# Nanobody replacements at the surface of a bacterial cupin domain

The nanobody covers a patch of β-strands and adjoining loops on a bacterial cupin domain-containing protein. This surface mixes hydrophobic side chains with acidic residues, threonines and exposed backbone groups.

Target sequence: MDEDVKIVPKGWGEERWLHNDEMYCGKLLIVLKDKNCSLHYHKLKTETFYIAKGHLRMEMCDLEHAQQEPPQIQEVFDMKEGDCILLTPGMVHRFTGIADETHIMEFSTQHFDEDSYRIVKGS

Starting nanobody: QVQLQESGGGLVQAGGSLRLSCAASGITISYANLAWYRQTPGKQRERIAIIYNNNKEFYVDSVKGRFTISRDDAKNTMYLQMNSLIPEDTAVYYCNLRGILRGRFADFWGRGTQVTVSS

Predicted starting complex, target first:
């Protein structure tokens, strides 16, 4: 019985919130093929993504490039099972599912909904 | 106390090479994202190279193919190899570390080292 796991639907898949308090946050992100999250950043959260299953494309830039019209992506790379990356405050990022289903384990400092600053809407 | 210390800057003729080093103390670089920035008078500080905790490297177009960022986690030191230098590379170069220290986001900068490229 998963009564303690919060499920948050998204246009690109879903988030499963495993833990979130002042000490740390753990989430499972399930990303569907060809779906993407918003191009966004955090001012407080520091997080690590680990690809537990599937294949993900990451797009990243700093705030200066993100605020151009259109936003200018600086870095594009793929992540496969076993890959990880540290995302710190101010790193603007967007992920896109390449495999049919991609699982991202997110390990982070505390999550606050108001700490997500979206530049371009996701799927 | 965290400290980032750059070294290896100086005066060099166009076409030459320099290797900058940035030694970290008080924090490990092992899980951090590491970057080099540079600043010329009258301009904002620009990130020119970054190496992520997963060792992926990215460069701005003006230095791509000429500069190489690297890390040696055993020595707690990052590097910038600068080849085929041109006068436009003249700047103060700063190393930057972004990561976690004692459960909190950490954002540290070196004091900078001057690189001057003469024609």
């Amino acid at each position: 019985m998963d009564e303690d796991v919060k499920i948050v639907p998204k246009g690109w898949g879903e988030e499963r919130w495993l833990h979130n308090d002042e000490m740390y946050c753990g989430k499972l992100l399930i990303v569907l093929k060809d779906k993407n999250c918003s191009l966004h950043y955090h001012k407080l959260k520091t997080e690590t993504f680990y690809i537990a299953k599937g294949h993900l494309r990451m797009e990243m830039c700093d705030l200066e490039h993100a605020q151009q019209e259109p936003p200018q992506i600086q870095e594009v790379f793929d992540m496969k099972e076993g890959d990880c990356i540290l995302l710190t405050p101010g790193m603007v990022h967007r992920f896109t599912g390449i495999a049919d289903e991609t699982h991202i384990m997110e390990f982070s400092t505390q999550h606050f909904d108001e700490d997500s600053y979206r530049i371009v809407k996701g799927s | 106390q965290v400290q980032l210390q750059e070294s290896g800057g100086g005066l060099v003729q166009a076409g030459g090479s320099l290797r900058l080093s940035c030694a970290a103390s008080g924090i490990t670089i092992s899980y951090a994202n590491l970057a080099w920035y540079r600043q010329t008078p009258g301009k904002q500080r620009e990130r020119i190279a970054i190496i992520y905790n997963n060792n992926k490297e990215f460069y701005v177009d003006s230095v791509k193919g000429r500069f190489t960022i690297s890390r040696d986690d055993a020595k707690n030191t990052m590097y910038l190899q600068m080849n085929s230098l041109i006068p436009e590379d003249t700047a103060v170069y700063y190393c930057n570390l972004r990561g976690i220290l004692r459960g909190r986001f950490a954002d540290f900068w070196g004091r900078g080292t001057q690189v001057t490229v003469s024609s």

Numbering is sequential along each chain and follows no antibody scheme. All structures and binding effects described here, however plausible, are computed rather than measured. Each candidate is built on and compared with the current lead, initially the starting nanobody.

## 1. Tyr31Phe, Asn33Tyr and Tyr52Ser

Together, Tyr31Phe, Asn33Tyr and Tyr52Ser sharply reduce predicted affinity. In the current lead's CDR1, Tyr31 grazes target Leu86 and Asn33 hydrogen-bonds to its backbone. Tyr52, in CDR2, lies against target Met60, Glu75, Ile85 and Met91 and hydrogen-bonds to Glu75. The candidate cannot be placed reliably. Losing the Tyr52 ring or the Asn33 bond could be responsible, but the effects are not separable.

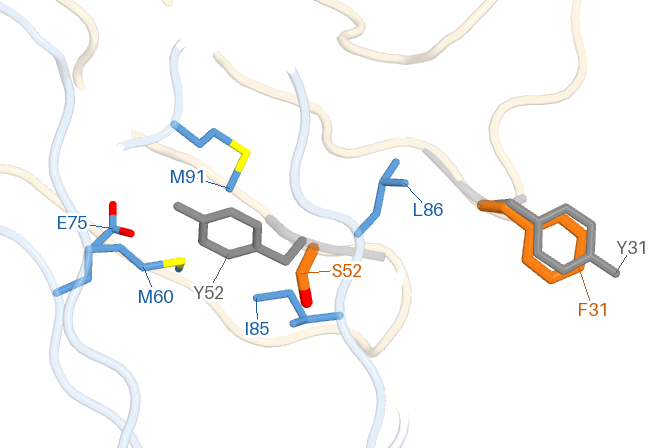
Tyr52Ser and Tyr31Phe are overlaid on the earlier pose, with old side chains gray, new ones orange, and target Met60, Glu75, Ile85, Leu86 and Met91 blue. In every panel, a dashed line is a polar contact in that particular model; the discussion ignores those that don't recur across predictions.

## 2. Arg98Ile

Once Arg98Ile is introduced, the modelled interaction weakens greatly. Both side chains at this CDR3 position rest against target Thr88, so the contacts do not explain the loss. A branched, nonpolar residue may be a poor neighbour for the threonine hydroxyl.

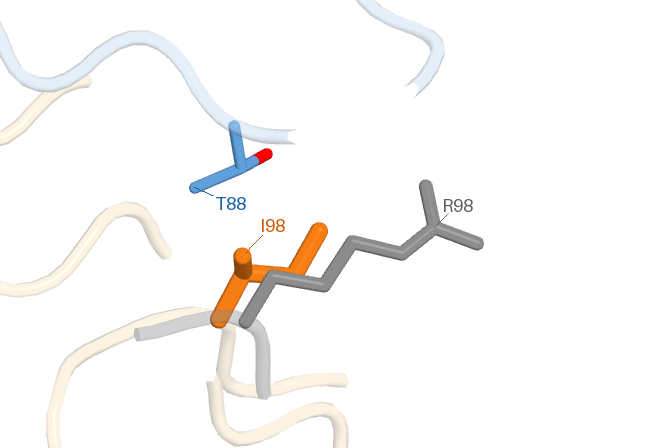
Arg98Ile is shown beside target Thr88.

## 3. Gly99Ser

With Gly99Ser, predicted binding comes out weaker than for the current lead. This CDR3 glycine brushes target Leu86 and Thr88, whereas serine brushes only Leu86. Such marginal contacts offer no clear explanation.

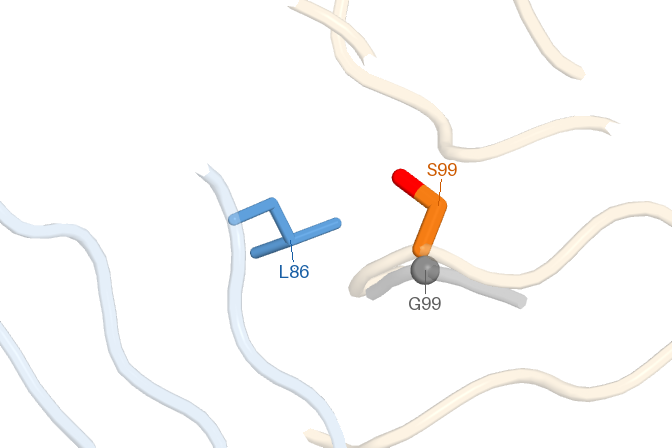
Gly99Ser is shown near target Leu86.

## 4. Asn53Asp

The Asn53Asp candidate is predicted to perform far worse than the current lead. Both CDR2 residues contact target Ile85 and Leu86 and hydrogen-bond to the Leu86 backbone. With contacts unchanged, the penalty may come from placing a negative charge against hydrophobic residues on an already acidic surface.

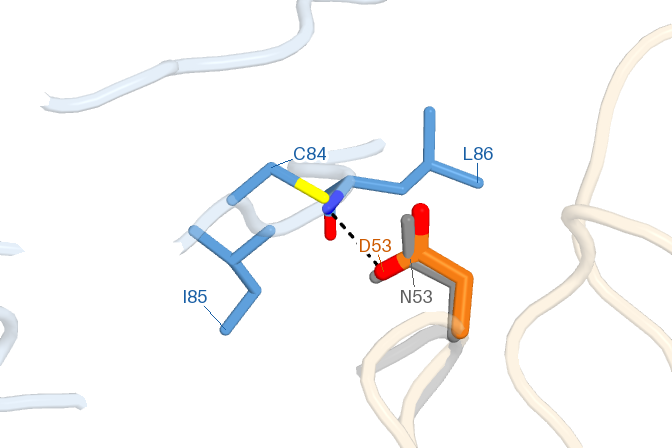
Asn53Asp appears with target Cys84, Ile85 and Leu86.

## 5. Lys56Val

For the Lys56Val candidate, binding is expected to deteriorate. Valine preserves this CDR2 position's contact with target Phe77. It lacks lysine's reach and positive charge, however, which plausibly suit the acidic surroundings.

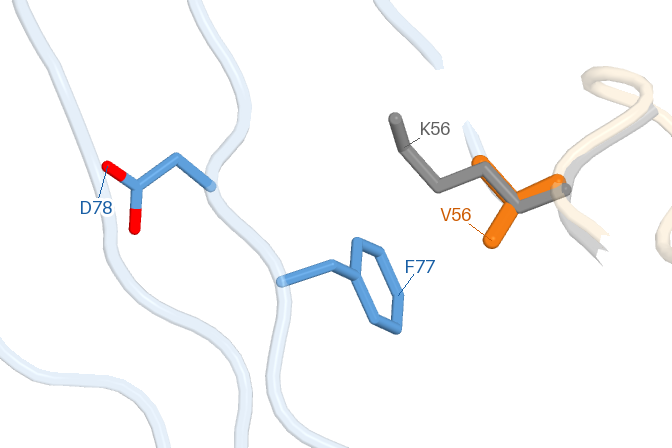
Lys56Val is drawn with target Phe77 and Asp78.

## 6. Phe105Tyr

Phe105Tyr leaves predicted affinity about the same. Either CDR3 ring sits against target Thr88 and Pro89, and the added hydroxyl finds no new partner. The current lead keeps phenylalanine.

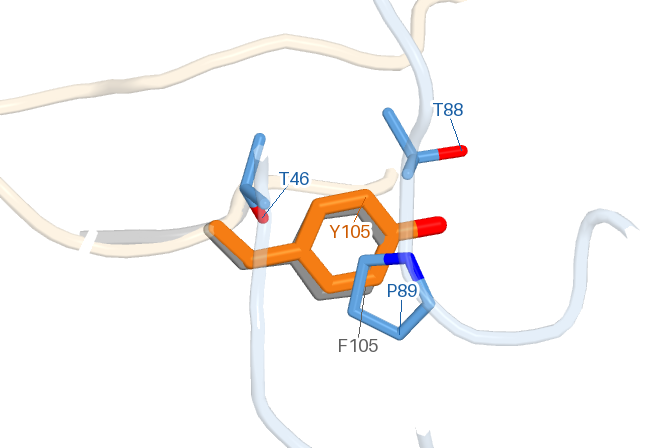
Phe105Tyr is shown with target Thr46, Thr88 and Pro89.

## 7. Asn33Thr, Asn53Val and Phe105Leu

The combined Asn33Thr, Asn53Val and Phe105Leu replacements greatly reduce predicted affinity. They remove both asparagines that hydrogen-bond to the backbone of target Leu86, along with the ring covering target Thr88 and Pro89. No dependable binding geometry emerges, and the loss cannot be assigned to one replacement.

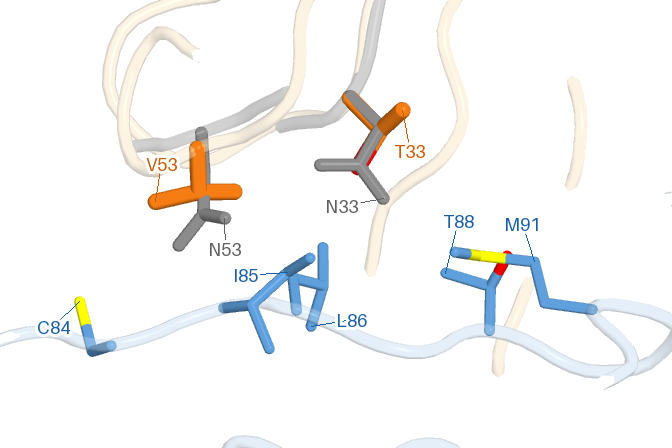
Asn53Val and Asn33Thr are overlaid on the earlier pose beside target Cys84, Ile85, Leu86, Thr88 and Met91.

## 8. Asn53Ile

Once Asn53Ile is introduced, the computed interaction weakens severely. Asparagine fits against target Ile85 and Leu86, but the isoleucine candidate has no convincing placement. Taken with Asn53Asp, this suggests that the site beside the target backbone accepts neither negative charge nor branched hydrophobic bulk.

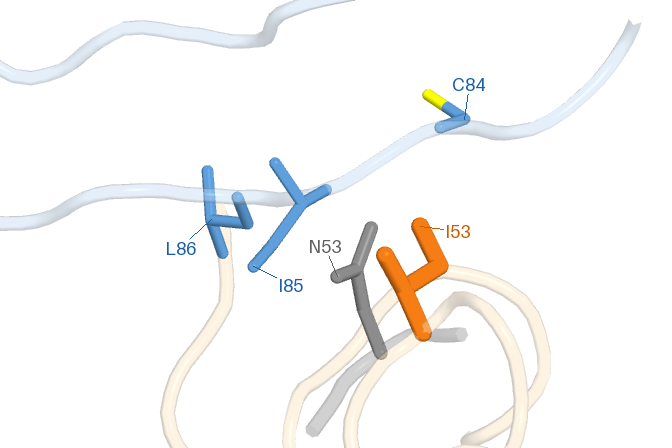
Asn53Ile appears with target Cys84, Ile85 and Leu86.

## 9. Tyr31Phe, Phe58Met and Ile100Val

With Tyr31Phe, Phe58Met and Ile100Val, modelled binding is much weaker than for the current lead. Beforehand, Tyr31 skims target Leu86, Phe58 in CDR2 covers target Glu75 and Phe77, and Ile100 in CDR3 meets target Thr46. Reduced packing may contribute, but the candidate's position on the target is too uncertain to tell.

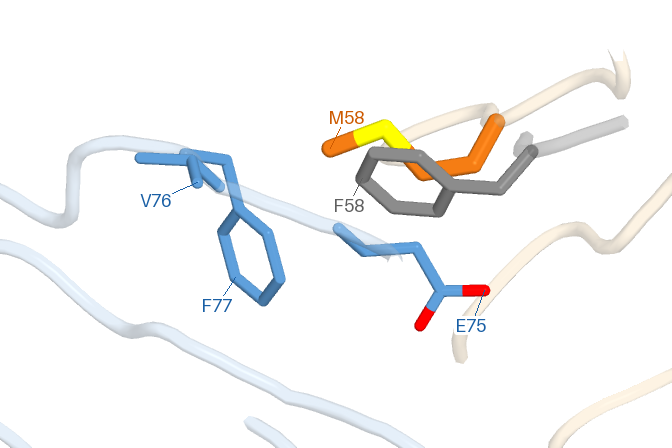
Phe58Met is drawn with target Glu75, Val76 and Phe77.

## 10. Asn54Gly

The Asn54Gly candidate is predicted to perform better and becomes the current lead. In CDR2, Asn54 contacts target Cys84 and hydrogen-bonds to its backbone, whereas glycine scarcely reaches it. Neighbouring Asn53 also loses its packing against target Ile85 and Leu86 and its hydrogen bond. These losses do not explain a gain. Glycine may instead relieve loop strain, since it allows backbone angles that are costly for other residues.

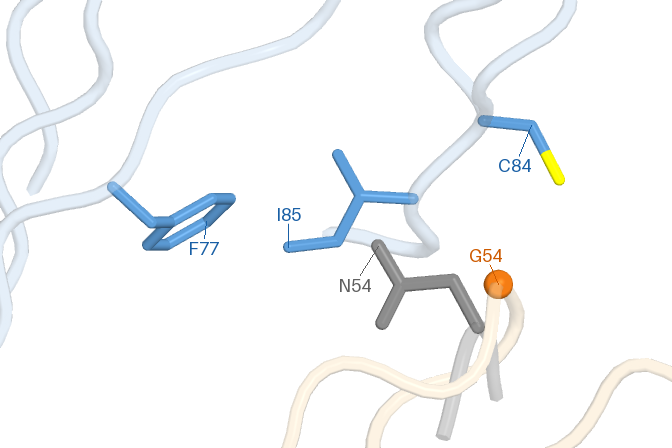
Asn54Gly is shown with target Phe77, Cys84 and Ile85.

## 11. Arg98Gln, Ile100Leu and Asp107Glu

For the candidate carrying Arg98Gln, Ile100Leu and Asp107Glu, binding is expected to improve, and all three CDR3 replacements are carried forward. Arg98 by now only grazes target Leu86 and Thr88, whereas Gln98 lies against Thr88 and hydrogen-bonds to it. Leu100 retains the contact with target Thr46, and neither residue at binder position 107 engages the target steadily. Elsewhere, binder Lys56 gains a salt bridge to target Asp83. The new polar contacts plausibly help, although no replacement is tested alone.

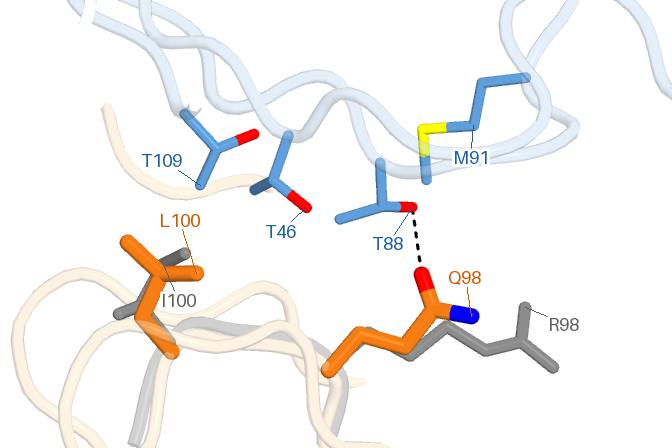
Arg98Gln and Ile100Leu appear with target Thr46, Thr88, Met91 and Thr109.

## 12. Gly99Gln

Predicted affinity is maintained with Gly99Gln, which is not retained. Like glycine, glutamine makes only glancing contact with target Leu86. Binder Tyr52 and Asn53 gain packing against target Phe77 and Leu86, respectively, without evident benefit. Glycine therefore seems dispensable here, and the earlier serine result remains unexplained.

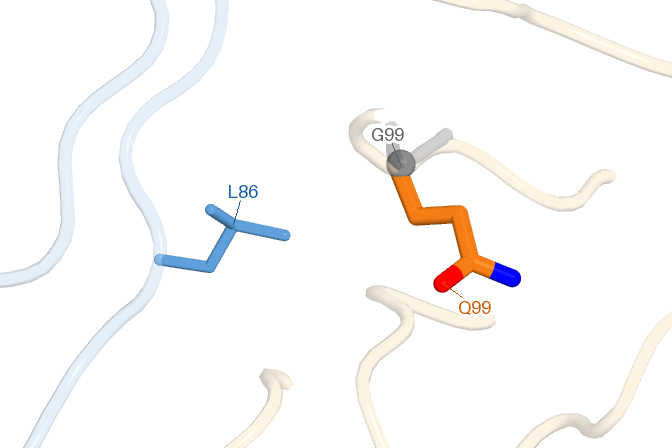
Gly99Gln is shown near target Leu86.

## 13. Leu100Tyr

The Leu100Tyr replacement reduces predicted affinity. Tyrosine keeps the contact with target Thr46 and also reaches Thr109. Binder Tyr52 gains contact with target Phe77, while binder Asn53 meets target Leu86 and forms a backbone-to-backbone hydrogen bond with it. The added contacts do not account for the decline, which may reflect the cost of accommodating a large, rigid ring.

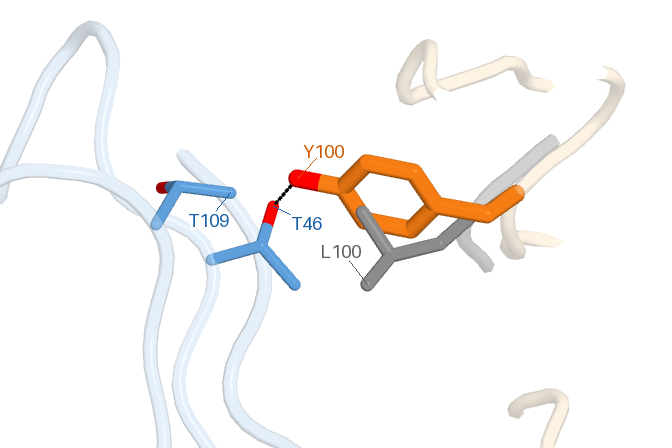
Leu100Tyr is drawn with target Thr46 and Thr109.

## 14. Phe58Val

Once Phe58Val is introduced, the modelled interaction weakens. Phenylalanine spans target Glu75 and Phe77, while valine reaches only Glu75. The smaller side chain probably covers too little of this strand.

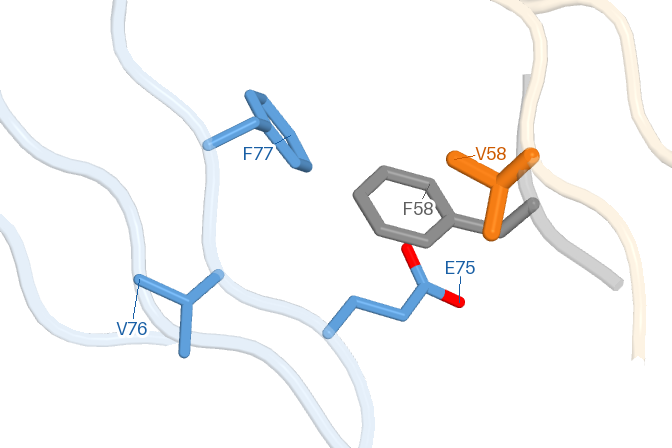
Phe58Val appears with target Glu75, Val76 and Phe77.

## 15. Phe58Trp

With Phe58Trp, predicted binding comes out stronger, and this candidate becomes the current lead. Tryptophan stays against target Glu75 and gives up Phe77, but hydrogen-bonds to the backbone of target Gln74. Binder Tyr52 now contacts target Phe77, while binder Asn53 and Lys56 gain packing against target Leu86 and Met79, respectively. The indole may suit this strand because it combines a broad face with a hydrogen-bond donor.

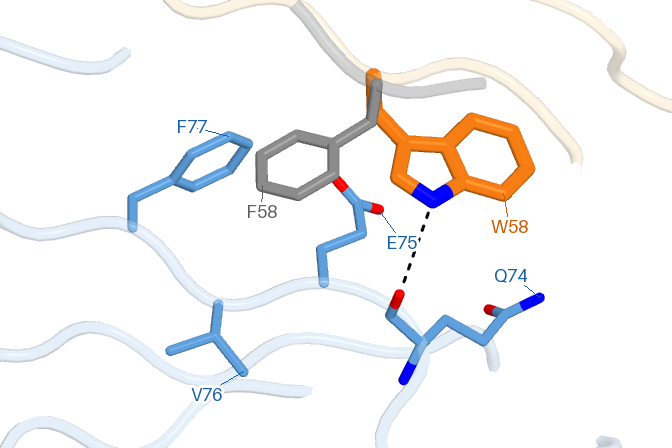
Phe58Trp is shown with target Gln74, Glu75, Val76 and Phe77.

## 16. Asn53Ser

The Asn53Ser candidate is predicted to perform on par with the current lead, which keeps asparagine. Both residues rest against target Leu86. This fits a preference for small, neutral, polar side chains, although aspartate and isoleucine are tested only in the loop that still has Asn54.

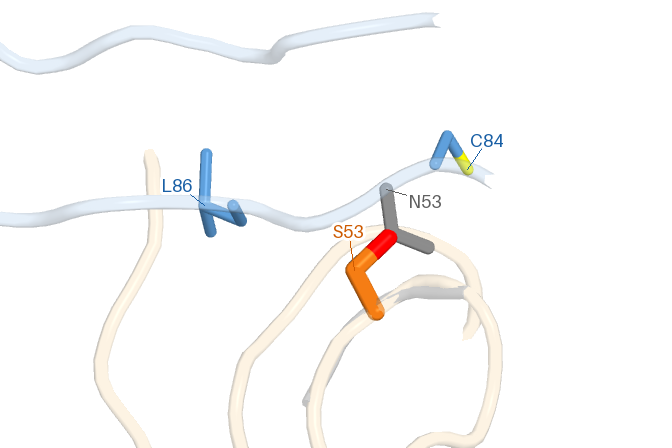
Asn53Ser is drawn with target Cys84 and Leu86.

## Final design and target preferences

The best design carries Asn54Gly, Phe58Trp, Arg98Gln, Ile100Leu and Asp107Glu. It is predicted to bind far better than the starting nanobody, and its interface is modelled with confidence.

Final nanobody: QVQLQESGGGLVQAGGSLRLSCAASGITISYANLAWYRQTPGKQRERIAIIYNGNKEWYVDSVKGRFTISRDDAKNTMYLQMNSLIPEDTAVYYCNLQGLLRGRFAEFWGRGTQVTVSS

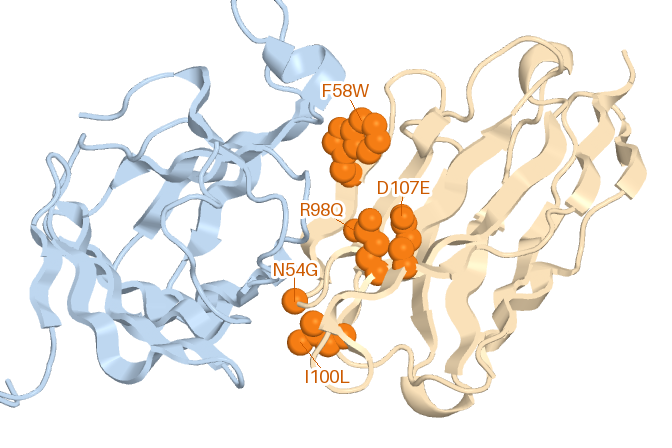
The whole final complex shows the target in pale blue and the binder in pale orange, with side chains that differ from the start as orange spheres.

On the target's strands, the predictions favor large aromatic residues from CDR2. Binder Tyr52 covers the hydrophobic patch of target Met60, Phe77, Ile85 and Met91, while binder Trp58 reaches the Gln74 backbone of the target. Positive side chains complement the acidic residues, with framework Arg47 pairing with target Glu75 and binder Lys56 with target Asp83. Binder Asn33 hydrogen-bonds to the backbone of target Leu86. The roles of Asn33, Arg47 and Tyr52 are inferred mainly from contacts, since none is replaced alone.

Elsewhere in the binder, the predictions favor a small, neutral, polar residue at 53 and glycine at 54. Facing the target's loops, they favor glutamine at 98 in combination with leucine at 100 and glutamate at 107, and accept phenylalanine or tyrosine at 105. They disfavor aspartate or isoleucine at 53, valine at 56 or 58, isoleucine at 98, serine at 99 and tyrosine at 100. Matching size, charge and polarity to each site appears to matter more than adding contacts.